# Reshaping a nanobody against a Bacillus DUF4253 protein

A tryptophan on a β-strand is the landmark of this site on a DUF4253 domain-containing protein from the Bacillus cereus group. Other aromatic side chains lie nearby, surrounded by aspartates and glutamates.

Target sequence: MTQGNDQFDILTIQQTNGVNYEVSNIDVIFKLRKWNDRYPFIIIGADHDWVDAIFSALPTDEEMQSFAQEMYEFCPDIVEQGTESIEELVEEIKKTKKLFLWWD

Starting nanobody: QVQLQESGGGLVQAGGSLRLSCAASGTFSYIYITGWYRQAPGKQREWVAGIKGKRRTEYADFVKGRFTISRDNAKNTVFLQMNSLKPEDTAVYYCNRTWIGPPGEQAPWGKGTQVTVSS

A model of the two together, with the target as the first chain:
Amino acid sequence: MTQGNDQFDILTIQQTNGVNYEVSNIDVIFKLRKWNDRYPFIIIGADHDWVDAIFSALPTDEEMQSFAQEMYEFCPDIVEQGTESIEELVEEIKKTKKLFLWWD
Amino acid sequence: QVQLQESGGGLVQAGGSLRLSCAASGTFSYIYITGWYRQAPGKQREWVAGIKGKRRTEYADFVKGRFTISRDNAKNTVFLQMNSLKPEDTAVYYCNRTWIGPPGEQAPWGKGTQVTVSS
């Protein structure tokens, strides 16, 4: 079942990674596949240092803090250079319905 | 819907300093590339400096070590500190913001802020 568009193919094509944080392309693909199994999303774009996706269903309110913490640990820049707190990351996800990662 | 407003320009003697501000209004709190540009009379607008997120900065060669771009997280404002100003730096200075992720809407160019460096 590899014919056509596997949504994760764009990550291989773009070689999406966070090398400054020792996050390889394989790490990105593996992590996003695991997250997608728990919280389905659709990848709408990626480049060498970012990925953008839209959740089909958000993590529940109970799960959201823990999930945002996982995002921060995997991709520190979305907090440290972006929302500046886990609480603000949660609010951003609720508002936009997006999974967005970027490594500087 | 993001609007950018430039300020901080003025008249200064050669060798002097100015600090320009690029304040953002609007709702998007994610990471941007903010750039400073300038346009002197009769010339094309040219890129001066950029900041990606909060940390990665780049500069045009002609400002070599004289200008510093930075971001104040608390005020969602990007600054251009201009030192050792030369008459050749005289121009209207503009900022712009580009979303780091997928291509999105860019704010229209604002009116800019005039910098005039006298000999």
């Amino acid at each position: 079942m590899t014919q056509g568009n596997d949504q994760f193919d764009i990550l291989t094509i773009q070689q999406t990674n966070g090398v400054n944080y020792e996050v390889s392309n394989i790490d990105v693909i593996f992590k996003l596949r695991k997250w997608n199994d728990r919280y389905p999303f659709i990848i709408i774009g990626a480049d060498h240092d970012w990925v953008d996706a839209i959740f089909s269903a958000l993590p529940t309110d109970e799960e959201m803090q823990s999930f945002a913490q996982e995002m921060y640990e995997f991709c520190p820049d979305i907090v440290e250079q972006g929302t500046e707190s886990i609480e603000e990351l949660v609010e951003e996800i609720k508002k936009t319905k997006k999974l967005f990662l970027w490594w500087d | 819907q993001v609007q950018l407003q430039e300020s901080g320009g003025g008249l200064v003697q050669a060798g002097g300093s100015l600090r320009l501000s690029c304040a953002a209004s609007g709702t998007f709190s994610y990471i941007y590339i903010t750039g400073w540009y300038r346009q002197a009379p009769g010339k094309q607008r040219e890129w001066v400096a950029g900041i990606k997120g909060k940390r990665r900065t780049e500069y045009a060669d002609f400002v070599k070590g004289r200008f510093t771009i930075s971001r104040d997280n608390a005020k969602n404002t990007v600054f251009l500190q201009m030192n050792s100003l030369k008459p050749e730096d005289t121009a209207v200075y503009y900022c712009n913001r580009t979303w780091i992720g997928p291509p999105g809407e860019q704010a229209p160019w604002g009116k800019g802020t005039q910098v005039t460096v006298s000999s």

Numbering is sequential along each chain and follows no antibody scheme. The structures and binding effects described here were computed, and none was measured.

At the start, the nanobody's Ile31 (CDR1), Lys52 (CDR2) and Ile100 (CDR3) rested on that tryptophan, the target's Trp102, while basic CDR2 residues paired with nearby acids. Each step changed the current lead, the best design so far, and was compared with it. Changes were kept only when computed binding went up.

## Step 1: S29T and I100T

The nanobody's Ser29, in CDR1, grazed the target's Gly82 and Glu92, while Ile100 lay against Trp102 and hydrogen-bonded through its backbone to Trp50. Computed binding went down sharply, and no reliable pose emerged. A smaller, polar threonine at 100 probably covers tryptophan poorly, though S29T may have contributed.

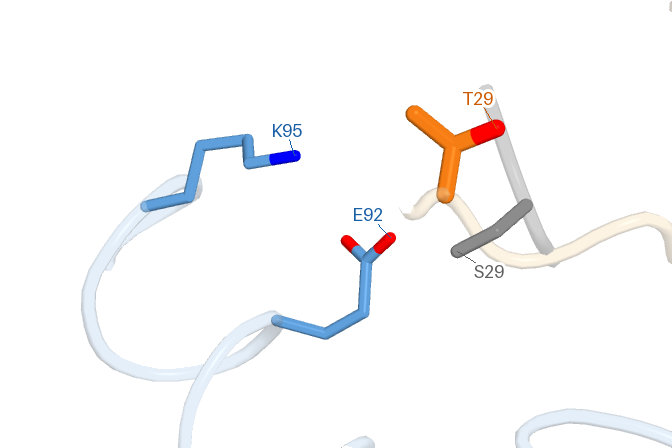
S29T near the target's Glu92 and Lys95, with the old side chain gray, the new one orange and target residues blue. The close-ups each come from a single predicted structure, whose polar contacts are dashed; the text goes by what most predictions agree on, which may be fewer bonds.

## Step 2: I31L and R56A

Ile31 nestled against the target's Ile78, Gly82 and Trp102, and the nanobody's Arg56, in CDR2, formed a salt bridge with the target's Asp104. Computed binding went down, leaving the pose uncertain. Alanine cannot make that bridge, and leucine's different branching may also have fitted less well.

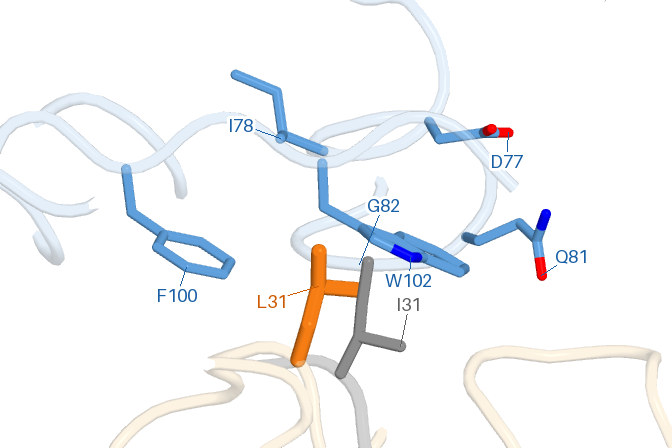
I31L beside the target's Ile78, Gly82 and Trp102.

## Step 3: K54Y and R55P

In CDR2, Lys54 paired with the target's Glu84 and Arg55 with Asp77 and Glu80, and both touched Gln81. Computed binding went down steeply. The variant could not be placed with confidence, plausibly because it had shed positive charge facing an acidic helix, and proline may have strained the loop.

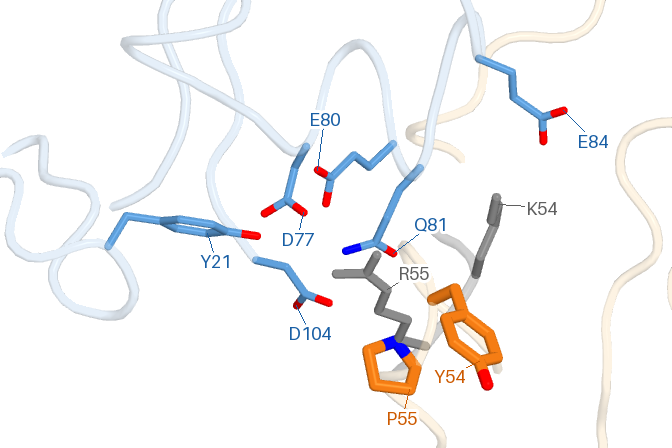
K54Y and R55P laid onto the lead's pose, near the target's Asp77, Glu80 and Glu84.

## Step 4: S29R and Y30R

Ser29 made only glancing contact, and its CDR1 neighbor Tyr30 leaned on the target's Thr83 and Glu92. Computed binding went up, making this the current lead. Arg29 formed a salt bridge with the target's Asp52, despite nearing Lys98, and Arg30 formed one with Glu88. Added positive charge probably suited this acidic surface.

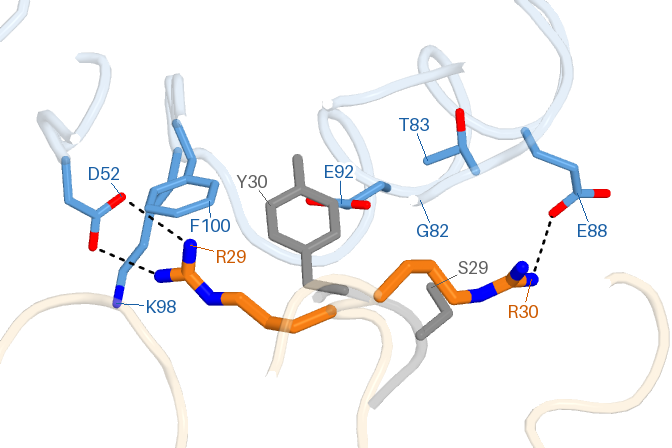
S29R and Y30R among the target's Asp52, Glu88 and Lys98.

## Step 5: F28L and G53M

The nanobody's Phe28 (CDR1) rested on the target's Lys95, and Gly53 (CDR2) brushed Gln81 and Trp102. The pair sent computed binding far down, with no dependable pose. Leucine offers less surface than phenylalanine, and methionine may have disturbed a loop shaped around glycine.

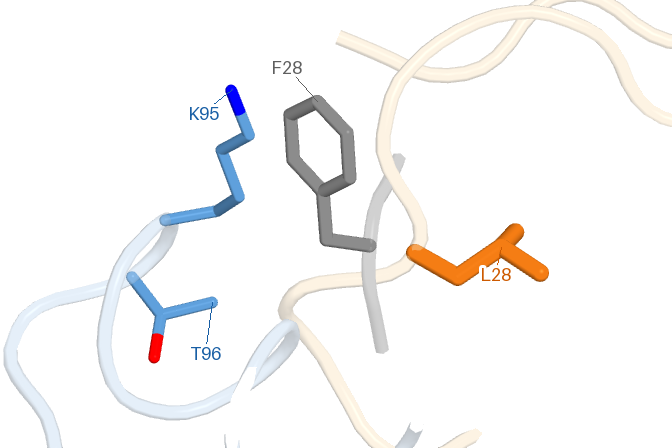
F28L laid onto the lead's pose, beside the target's Lys95 and Thr96.

## Step 6: W99M and G104D

Neither Trp99 nor Gly104, both in the nanobody's CDR3, touched the target steadily in the current lead. Computed binding went up, and both changes were kept. The new residues made no steady contact either, but Arg30 took over the bridge to the target's Asp52 from Arg29, and Phe28 reached Thr96. Any benefit was presumably indirect.

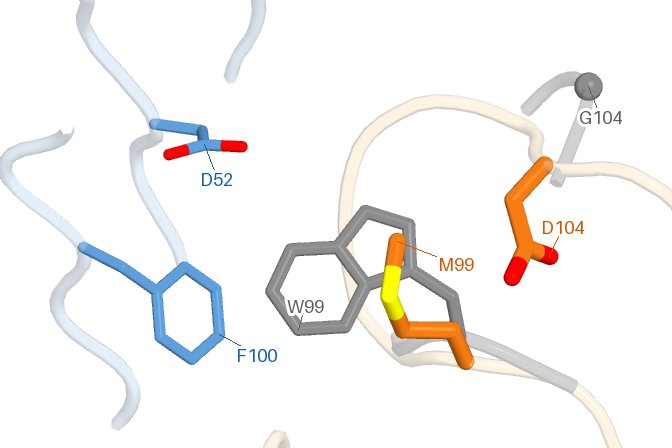
W99M and G104D, shown with the target's Asp52 and Phe100.

## Step 7: R30Y and M99W

These changes restored starting residues. Arg30 had paired with the target's Asp52 and lain against Phe100, while Met99 had no steady partner. Computed binding went down markedly. Tyr30 touched the target's Glu92 and Trp99 touched Phe100, which apparently did not make up for the lost salt bridge.

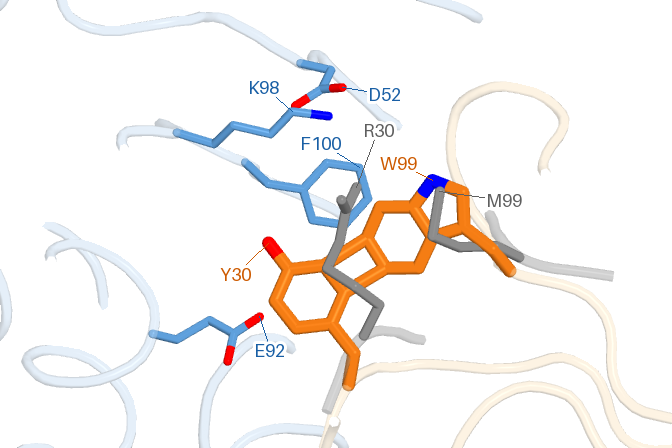
R30Y and M99W near the target's Asp52, Glu92 and Phe100.

## Step 8: G53T and P102F

Gly53 skimmed the target's Gln81, and the nanobody's Pro102, in CDR3, sat on the target's Ile44, Trp50 and Asp52. A large downward move in computed binding followed, and the pose was unreliable. Either larger side chain may have been hard to accommodate.

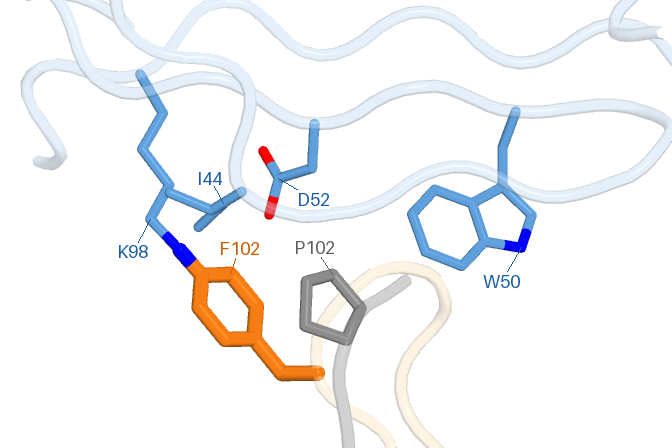
P102F beside the target's Ile44, Trp50 and Asp52.

## Step 9: R30Y and P102M

Arg30 bridged to the target's Asp52, which Pro102 also touched, along with Ile44 and Trp50. Computed binding went a long way down. Tyr30 hydrogen-bonded to the target's Glu88 and Arg29 reclaimed Asp52, but Met102 shifted to Lys98. Since a bridge to Asp52 survived, leaving the Ile44 and Trp50 patch may have mattered.

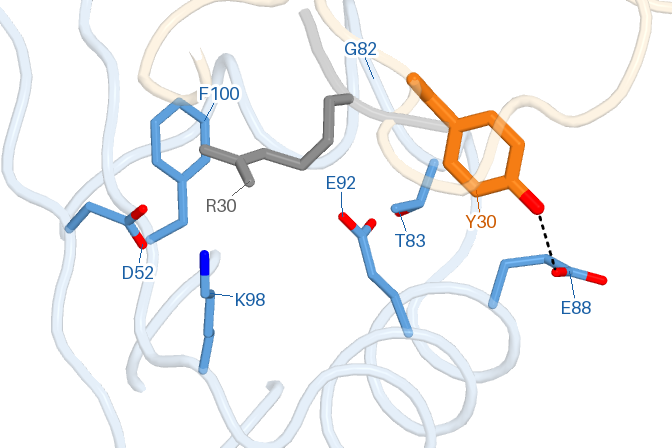
R30Y among the target's Asp52, Thr83 and Glu88.

## Step 10: G101K and P102A

In CDR3, Gly101 lightly touched the target's Trp50 and Phe100, next to Pro102 on its strand patch. Down went computed binding, by a wide margin, with no trustworthy pose. Lysine may have crowded the aromatic rings, while alanine offers less packing surface and rigidity than proline.

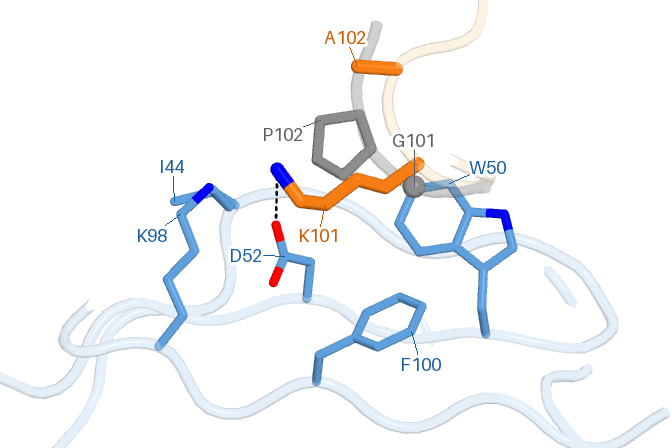
G101K and P102A near the target's Ile44, Trp50 and Phe100.

## Step 11: I31M and G53S

Ile31 lay against the target's Gln81 and Trp102, and Gly53 just reached Gln81. Computed binding went down heavily. Met31 kept the same partners and Ser53 gained a hydrogen bond to the target's Asp104, yet the nanobody's Arg55 lost its bridges to Asp77 and Glu80. The new bond was probably a poor trade.

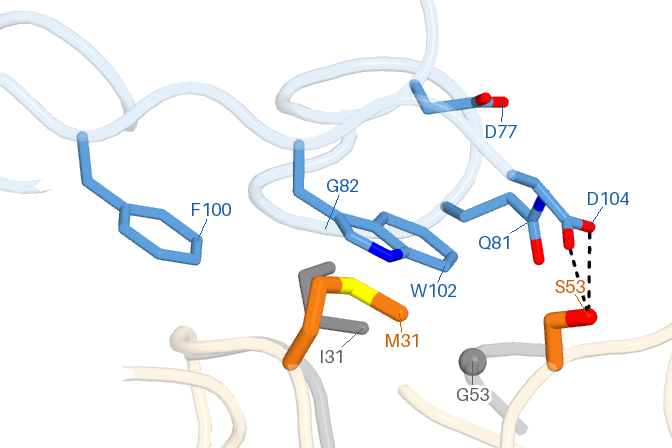
I31M and G53S near the target's Gln81, Trp102 and Asp104.

## Step 12: E58D and P102I

The nanobody's Glu58, in CDR2, had no steady contact, and Pro102 covered the target's Ile44, Trp50 and Asp52. Computed binding went up, and the variant became the current lead. Ile102 kept those partners, added Gly45 and made a backbone hydrogen bond to Asp52. Unlike proline, isoleucine has a backbone NH to donate. That fit likely helped, though Asp58, still without steady contact, was not tested separately.

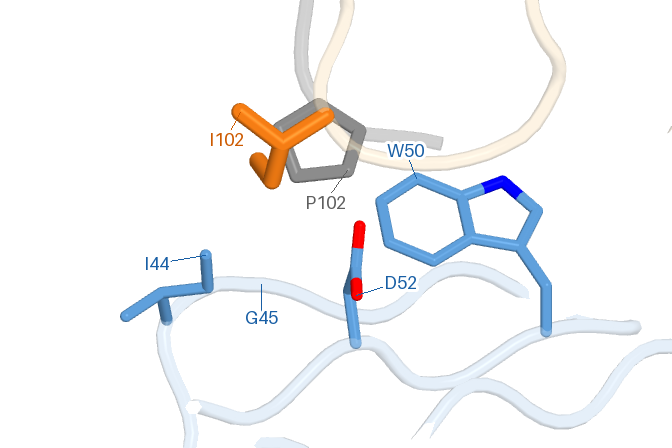
P102I against the target's Ile44, Gly45, Trp50 and Asp52.

## Step 13: F28H and R55Y

Phe28 now only grazed the target's Lys95, while Arg55 paired with Asp77 and Glu80 and held Gln81. With these changes, computed binding went down. His28 made the same faint contact, and Tyr55 still touched Gln81 but formed no salt bridges, the likeliest cost.

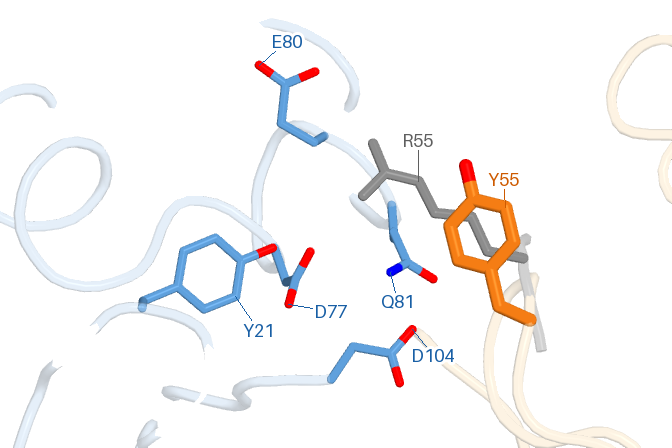
R55Y facing the target's Asp77, Glu80 and Gln81.

## Step 14: R29S and R30Y

This step returned CDR1 to its starting sequence. Arg29 had rested on the target's Thr83, and Arg30 had bridged to Asp52 while touching Glu92 and Phe100. Computed binding went down substantially. Ser29 hydrogen-bonded to the target's Glu92 and Tyr30 touched Thr96, but neutral residues seemed a poor substitute for the arginines.

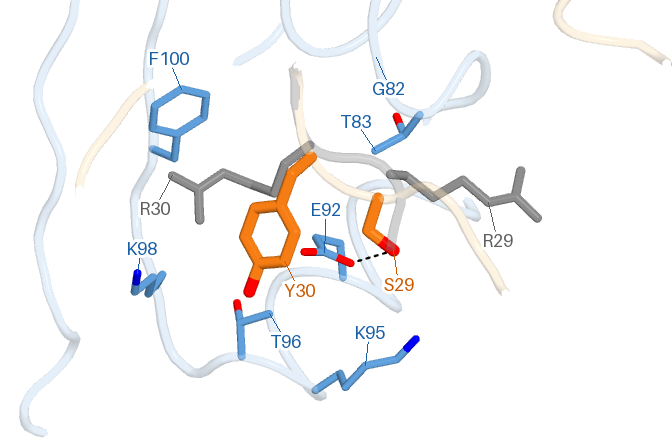
R29S and R30Y near the target's Thr83, Glu92 and Thr96.

## Step 15: G53L and G101T

Both nanobody glycines made light contact, Gly53 with the target's Gln81 and Trp102, and Gly101 with Trp50, Asp52 and Phe100. Replacing them drove computed binding far down and left no convincing pose. Glycine may supply close approach or backbone angles that larger residues cannot.

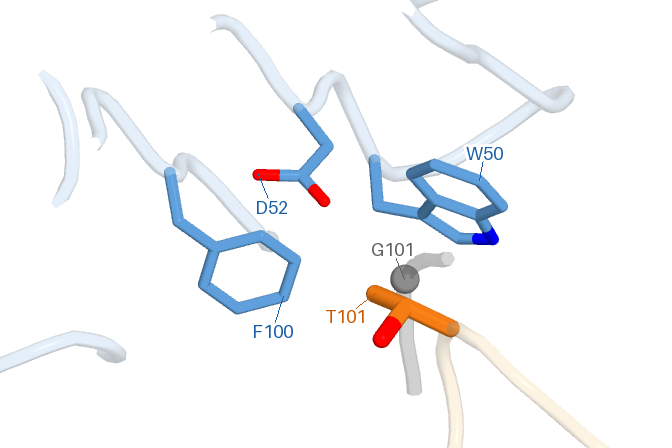
G101T beside the target's Trp50, Asp52 and Phe100.

## Step 16: G53Y and K54Y

Gly53 skirted the target's Gln81 and Trp102, while Lys54 held Gln81 and paired with Glu84. Computed binding again went down sharply, without a credible pose. Adjacent tyrosines added bulk and removed a positive charge, and either effect could be responsible.

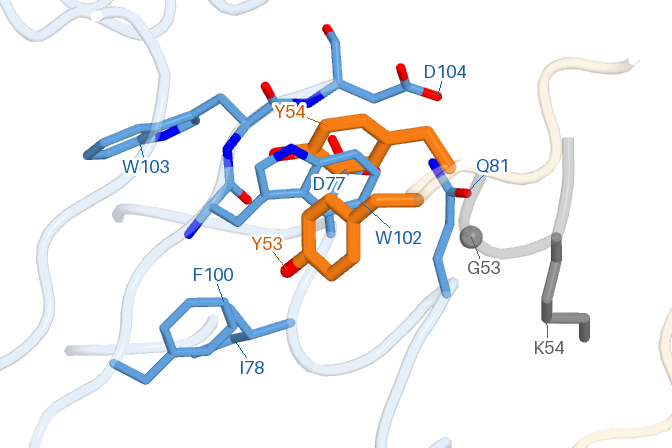
G53Y and K54Y laid onto the lead's pose, near the target's Gln81 and Trp102.

## Step 17: R56N and G101L

Arg56 paired with the target's Asp104, and Gly101 lay just within reach of Trp50, Asp52 and Phe100. The result was a steep move down in computed binding and an unresolved pose. Asparagine cannot form the salt bridge, and leucine may have crowded the strands.

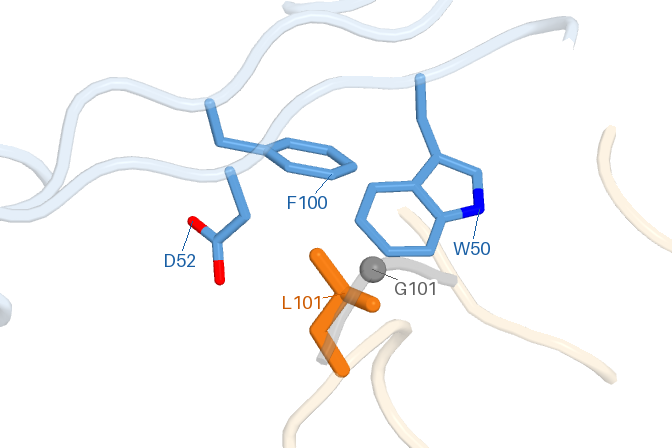
G101L near the target's Trp50, Asp52 and Phe100.

## The resulting design

The best design came from step 12 and carried S29R, Y30R, E58D, W99M, P102I and G104D. Its computed binding was far above the start's, with a confidently predicted interface.

Final nanobody: QVQLQESGGGLVQAGGSLRLSCAASGTFRRIYITGWYRQAPGKQREWVAGIKGKRRTDYADFVKGRFTISRDNAKNTVFLQMNSLKPEDTAVYYCNRTMIGIPDEQAPWGKGTQVTVSS

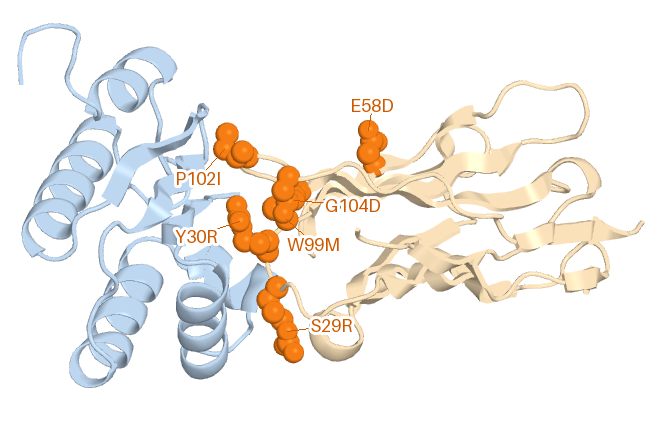
The final complex, with the target pale blue, the nanobody pale orange and the changed side chains as orange spheres.

## What this target wants from a binder

The predictions favor a hydrophobic center ringed by positive charge. Nanobody isoleucines at 31 and 100 covered the target's Phe100 and Trp102, and one at 102 covered Ile44 and Trp50. Around them, the nanobody's Arg30, Lys52, Lys54, Arg55 and Arg56 paired with the target's Asp52, Asp49, Glu84, Asp77 and Glu80, and Asp104, respectively. Framework Asn73 added hydrogen bonds to the backbone of the target's Gln81 and Gly82.

The predictions argue against neutralizing nanobody positions 30, 54, 55 or 56, replacing Gly53 or Gly101, swapping Ile31 or Ile100, or putting alanine, methionine or phenylalanine at 102. Because changes always came in pairs, these preferences remain inferences about individual positions.